# A nanobody interface on a *Listeria* winged helix-turn-helix protein

## The starting design

The starting design is a 118-residue nanobody set against a mostly helical face of an ArnR1-like winged helix-turn-helix domain-containing protein from *Listeria fleischmannii*. All structures and outcomes here are computed predictions, untested by experiment.

Target sequence: MNETNKQCAYQLLMYLDKGSKITISNSKIPRVLNLYPYEAIKSILTTFVHYKFVLESFSTNEASTYYLTKRGNQLINKLNR

Starting binder sequence: QVQLVQSGGGLVQAGGSLRLSCAASVRLLDIDAMGWYRQAPGKQRELVADIFDDGSMRYADSGKGRFTISRDNAKNTVYLQMNRLKPEDTAVYYCHALRVLRGIELAWGQGTQVTVSS

In silico complex, binder last:
Amino acid sequence: MNETNKQCAYQLLMYLDKGSKITISNSKIPRVLNLYPYEAIKSILTTFVHYKFVLESFSTNEASTYYLTKRGNQLINKLNR
Amino acid sequence: QVQLVQSGGGLVQAGGSLRLSCAASVRLLDIDAMGWYRQAPGKQRELVADIFDDGSMRYADSGKGRFTISRDNAKNTVYLQMNRLKPEDTAVYYCHALRVLRGIELAWGQGTQVTVSS
């Protein structure tokens, strides 16, 4: 659980670092994240929205797009040190 | 695991001031966000103020202009200065910390009662 959460959060941040956004739904999980349950990814994204590391923009068909903020980018830069 | 030890709080008359302290078991530079939430009886826990490792801060509207969050990195401690307290500020105040480096780690202090009498 905590080990999976650590790996999932790290991989999610690396995905955001590369593309500055993620679009995700229960049925469409990016390939690099597809070994993680959607609920785990969504929980992490909800936390990131709360702390303004990402901004959520609802797309269509129940998918949401999350955009990396300046604060989120600073978090990623700290992790890459 | 981050451990948070709170101090301060208590009973104060309306218009008075209190300072809350929260000491962390790790360096504040290793914490991504730290601050306070509060919960009054019958209400949901709500953000009061927090501070990020880059120094940026958030304040809830309910305390804006009256509450000031600050930190002392040498003491691994964050402070909430609460001025011009109102009876509506009566609640249990919880220190909170977020670390992302090791996954999502959310830590909470033990809680401190603040009671503002009219």

Numbering runs sequentially along each chain and follows no antibody scheme. The binder's three variable loops, CDR1 to CDR3, converge on target Tyr51 through Ala33, Phe52, His96 and Leu98. CDR3 continues across the target's hydrophobic Ile44, Phe48, Leu75 and Leu79, while polar binder groups meet target His50, Arg71 and Lys78. Each design makes one change to the parent sequence, the best found up to that point.

## Around target His50 and Tyr51

The first design has lysine in place of Phe52, a CDR2 residue resting against target Tyr51, Phe53 and Arg71. Relative to the parent sequence, this greatly reduces predicted binding. No reliable pose emerges, plausibly because lysine removes the ring and brings a positive charge near Arg71.

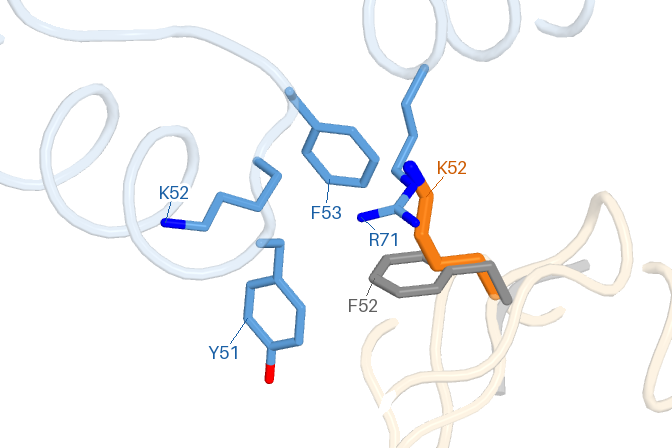
Lysine (orange) in place of Phe52 (gray), overlaid on the earlier pose, with target Tyr51, Phe53 and Arg71 in blue. Here and below, any dashes link polar atoms that lie close in one sampled model; the text goes by what most predictions agree on, which may be fewer bonds.

Phenylalanine in place of Leu98 enlarges a CDR3 side chain that lies against target Tyr51 and Phe53. The computed consequence is much weaker binding. The binder cannot be placed with confidence, and the ring may be too bulky for this site.

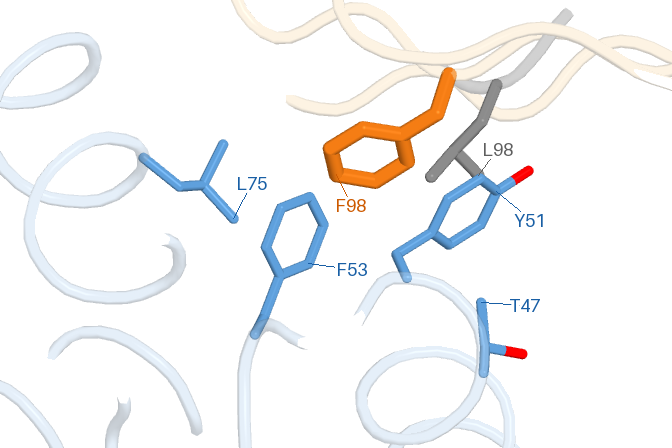
Phenylalanine in place of Leu98, with target Thr47, Tyr51, Phe53 and Leu75.

Framework residue Arg58 hydrogen-bonds to the backbone of target His50 and lies near the like-charged target Arg71. Tryptophan in place of Arg58 is expected to weaken the complex severely. The pose becomes uncertain, suggesting that the hydrogen bond outweighs any relief from repulsion.

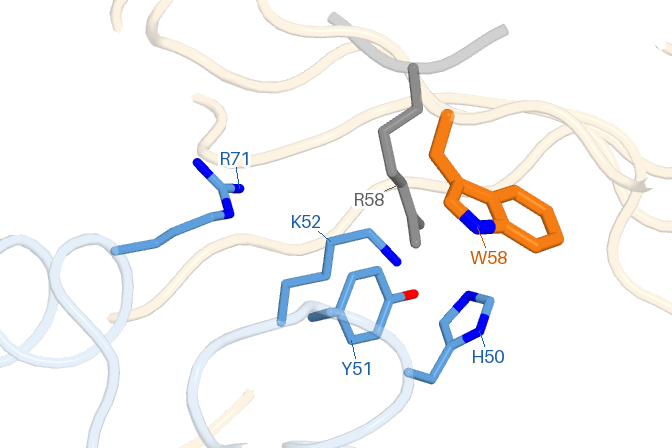
Tryptophan in place of Arg58, with target His50, Tyr51 and Arg71.

In CDR3, His96 both touches and hydrogen-bonds to target Tyr51. Arginine in place of His96 produces tighter modelled binding and is carried forward. Arginine lies against Tyr51 without the hydrogen bond in this model, while binder Ile104 gains target Ala9 and binder Arg58 is no longer close to target Arg71. The benefit may come from a small resettling of the interface.

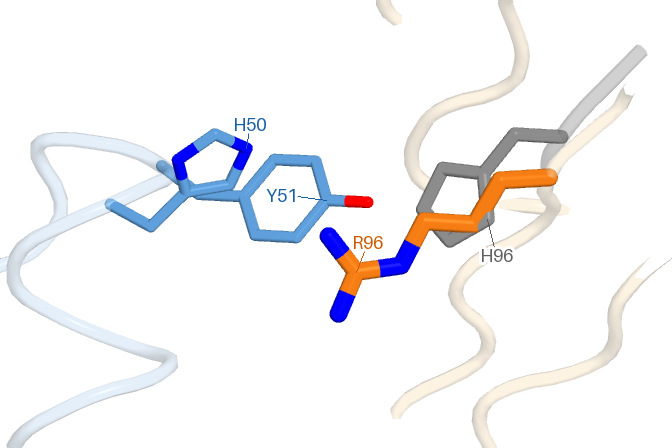
Arginine in place of His96, with target His50 and Tyr51.

## CDR3 and the target helices

Leucine in place of Gly103 adds a side chain where the binder only grazes target Lys6 and Ala9. Predicted binding deteriorates. Leucine does reach Lys6, so the contacts leave the loss unexplained; the loop may need glycine's flexibility.

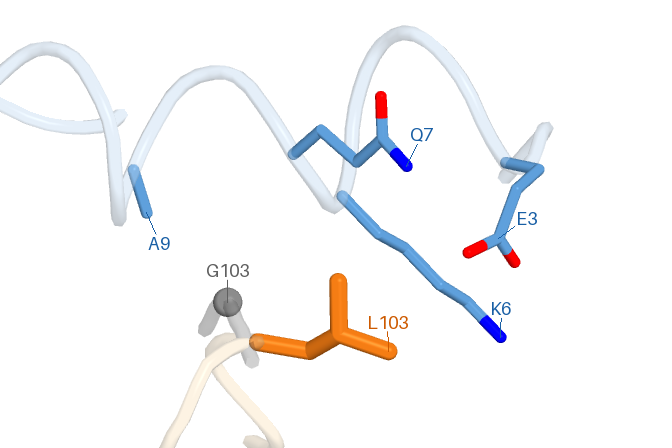
Leucine in place of Gly103, with target Glu3, Lys6, Gln7 and Ala9.

The neighbouring binder residue, Ile104, covers target Ala9, Ile44 and Phe48. The computed effect of phenylalanine in place of Ile104 is an improvement, and the change joins the parent sequence. The ring keeps those partners and adds target Thr47, probably filling this largely nonpolar patch more completely. Binder Asp32 and Leu101 also settle against target Leu75, and binder Val100 against target Phe48.

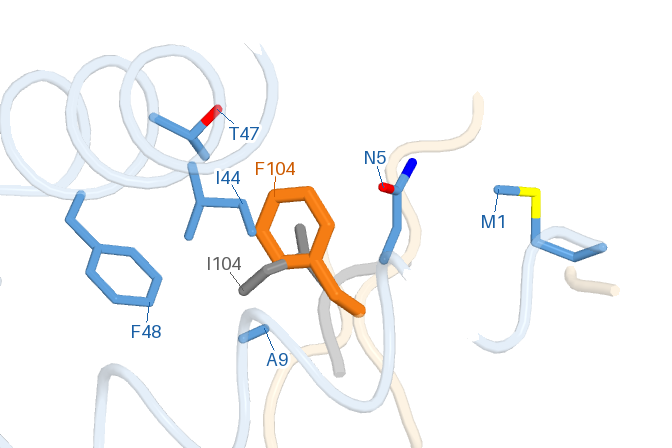
Phenylalanine in place of Ile104, with target Ala9, Ile44, Thr47 and Phe48.

Glutamine in place of Leu98 puts an amide where the binder meets the rings of target Tyr51 and Phe53. This sharply reduces predicted binding. No trustworthy pose remains, perhaps because burying a polar group there is costly.

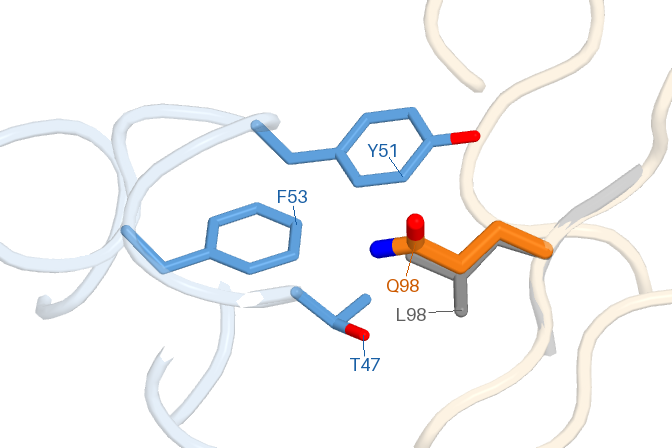
Glutamine in place of Leu98, overlaid on the earlier pose, with target Thr47, Tyr51 and Phe53.

Asparagine in place of Leu101 alters a binder residue spanning target Leu75, Lys78 and Leu79. The modelled consequence is weaker binding. Only Leu79 stays in contact, and binder Phe52 and Val100 lose target Phe53 and Phe48, respectively. A small polar group seems a poor match for this hydrophobic surface.

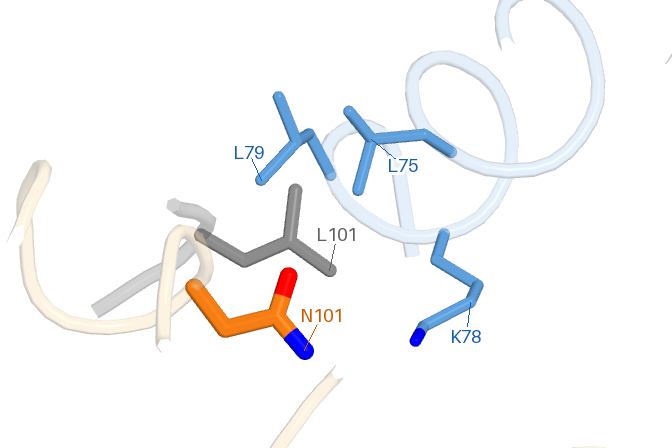
Asparagine in place of Leu101, with target Leu75, Lys78 and Leu79.

## The binder's charged side chains

In the current parent sequence, Arg96 lies against target Tyr51 and now hydrogen-bonds to it too. Phenylalanine in place of Arg96 is expected to weaken the complex greatly. The pose is unresolved; since histidine and arginine can both form hydrogen bonds, the site may require polarity.

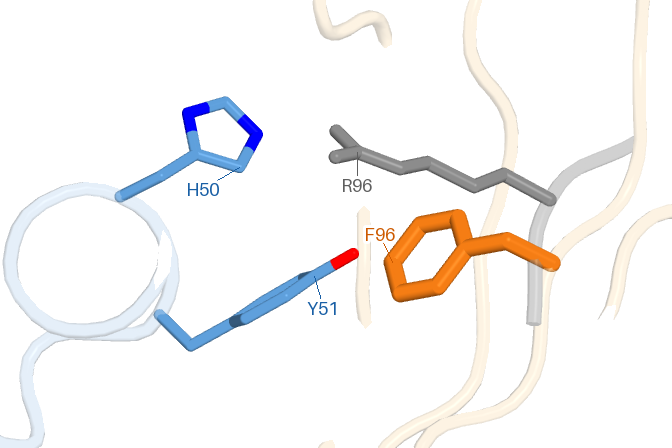
Phenylalanine in place of Arg96, with target His50 and Tyr51.

Lysine in place of Arg58 shortens the binder side chain bonded to the backbone of target His50. Compared with the parent sequence, it produces far looser predicted binding. As with tryptophan, no dependable pose results. Charge alone appears insufficient, which points to arginine's reach and hydrogen-bonding geometry.

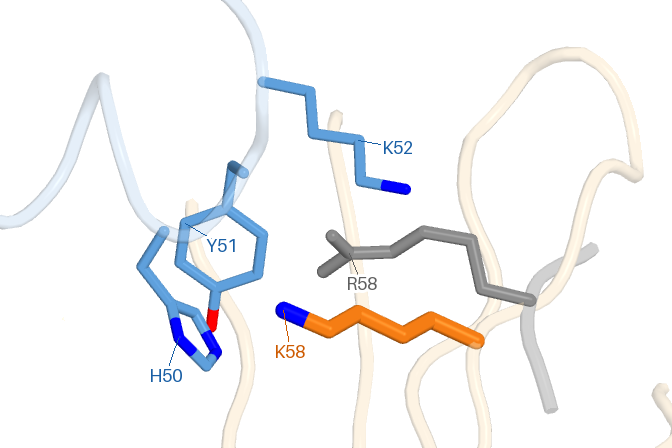
Lysine in place of Arg58, with target His50, Tyr51 and Lys52.

In CDR2, Asp53 forms a salt bridge with target Lys78. With phenylalanine in place of Asp53, computed binding holds steady, and the parent sequence is retained. The ring lies along target Gln74, Leu75 and Lys78, the backbone of binder Leu29 bonds to Lys78, and binder Ser56 loses its hydrogen bond to target Arg71. The new contacts apparently offset the lost polar ones.

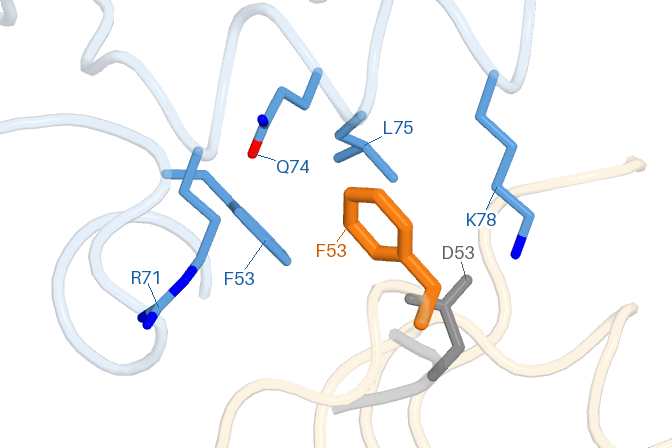
Phenylalanine in place of Asp53, with target Arg71, Gln74, Leu75 and Lys78.

## The hydrophobic face of CDR3

Tyrosine in place of Phe104 adds a hydroxyl to the binder ring covering target Ala9, Ile44, Thr47 and Phe48. The predicted effect is neutral, so phenylalanine stays. Tyrosine hydrogen-bonds to Thr47 and reaches target Asn5 but leaves Phe48, seemingly an even trade. Binder Leu98 also takes over a contact with Thr47 from binder Leu106.

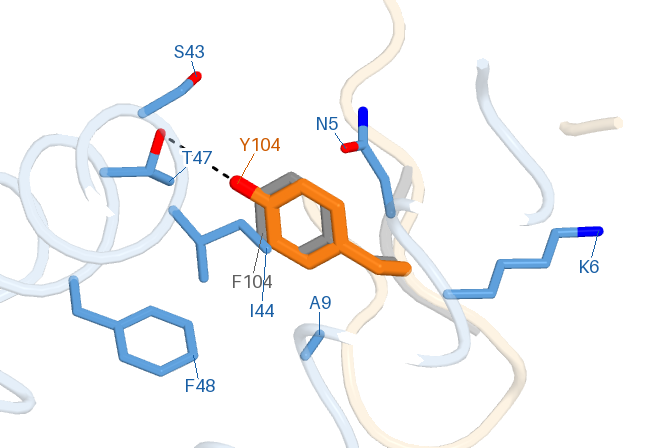
Tyrosine in place of Phe104, with target Asn5, Ala9, Ile44, Thr47 and Phe48.

Tryptophan in place of Leu101 enlarges the binder residue lying across target Leu75, Lys78 and Leu79. This reduces modelled binding. Like asparagine, tryptophan keeps only Leu79, and binder Val100 loses target Phe48, so fit probably matters as well as hydrophobicity.

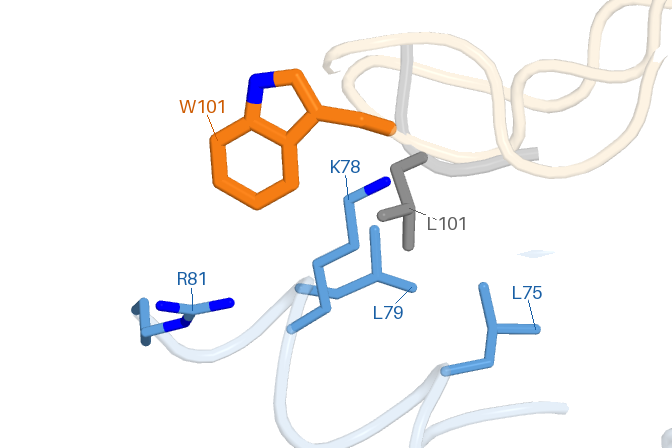
Tryptophan in place of Leu101, with target Leu75, Lys78, Leu79 and Arg81.

Isoleucine in place of Leu98 moves the branch point of the binder side chain touching target Tyr51 and Phe53. The computed consequence is much weaker binding. Isoleucine reaches only Tyr51, and binder Phe52 also loses target Phe53. Branching nearer the backbone apparently prevents the residue from spanning both rings.

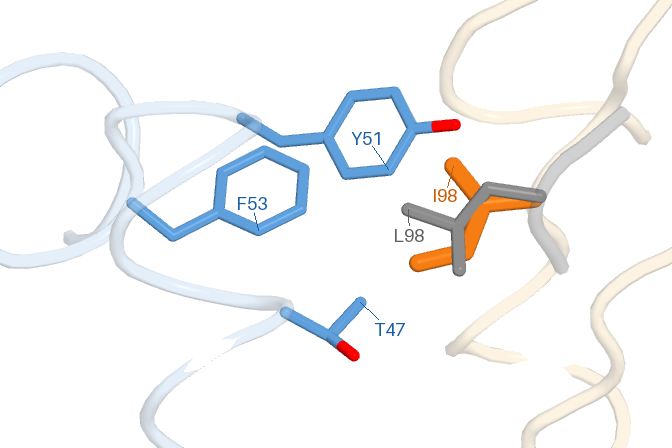
Isoleucine in place of Leu98, with target Thr47, Tyr51 and Phe53.

## The target's aromatic pair and the surrounding binder loops

Binder Phe52 rests against target Tyr51, Phe53 and Arg71. Tyrosine in place of Phe52 is expected to strengthen the complex and is carried forward. It keeps these contacts and hydrogen-bonds to the backbone of Tyr51, which likely anchors the ring. Binder Asp54 gains a salt bridge with Arg71, while binder Asp32 leaves target Leu75.

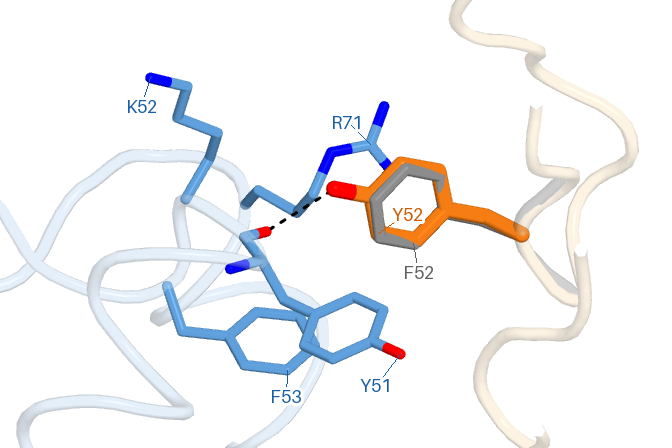
Tyrosine in place of Phe52, with target Tyr51, Lys52, Phe53 and Arg71.

Valine in place of Leu98 shortens the binder side chain meeting target Tyr51 and Phe53. It produces far looser predicted binding than the parent sequence. Valine touches only Tyr51, and binder Leu106 loses target Thr47. As with isoleucine, failure to reach Phe53 is a likely cause.

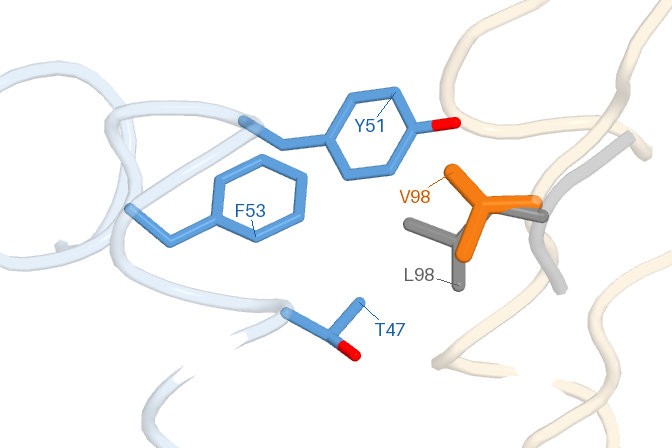
Valine in place of Leu98, with target Thr47, Tyr51 and Phe53.

Serine in place of Leu29 alters a CDR1 residue that now has no consistent contact with the target. Modelled binding holds steady, and leucine is retained. Serine likewise finds no lasting partner, which may explain the tolerance, although binder Asp32 regains target Leu75 and binder Asp54 loses its bridge to target Arg71.

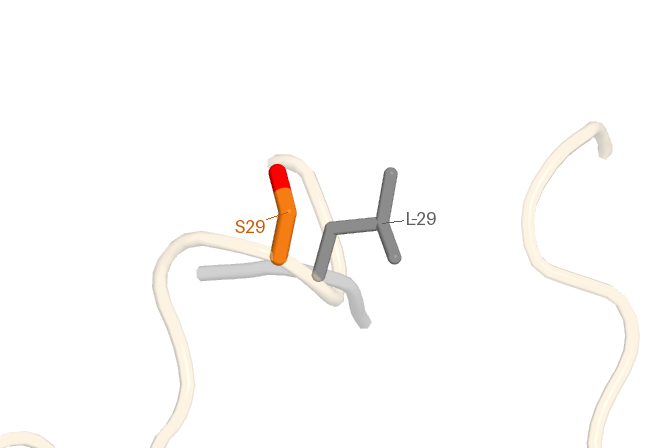
Serine in place of Leu29, with no target residue near enough to be drawn.

## The interface as a whole

The best design combines Tyr52, Arg96 and Phe104. Its predicted binding is far better than that of the starting design, although confidence in the interface is moderate.

Final binder sequence: QVQLVQSGGGLVQAGGSLRLSCAASVRLLDIDAMGWYRQAPGKQRELVADIYDDGSMRYADSGKGRFTISRDNAKNTVYLQMNRLKPEDTAVYYCRALRVLRGFELAWGQGTQVTVSS

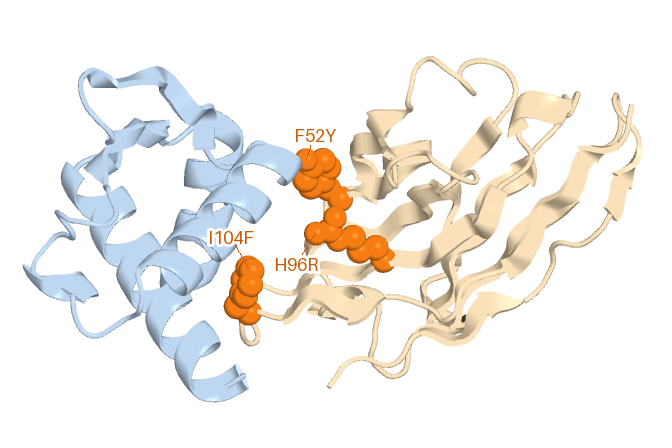
The final complex, with the target pale blue, the binder pale orange and the side chains that differ from the start as orange spheres.

The predictions favor a binder built around target Tyr51 and Phe53. Binder position 98 calls for leucine, since the larger, smaller, polar and differently branched replacements all fare much worse. Nearby, they favor an aromatic ring with a hydroxyl at 52, arginine at 96, and arginine at 58 to reach the backbone of target His50.

On the target helices, they favor an aromatic ring at binder position 104, a medium-sized aliphatic residue such as leucine at 101, and glycine at 103. Binder positions 29 and 53 each tolerate the one alternative tried. The changes to avoid are lysine at 52, a nonpolar ring at 96, and bulky or polar groups at 101, along with the seemingly conservative isoleucine at 98 and lysine at 58, where shape appears to matter more than chemical class.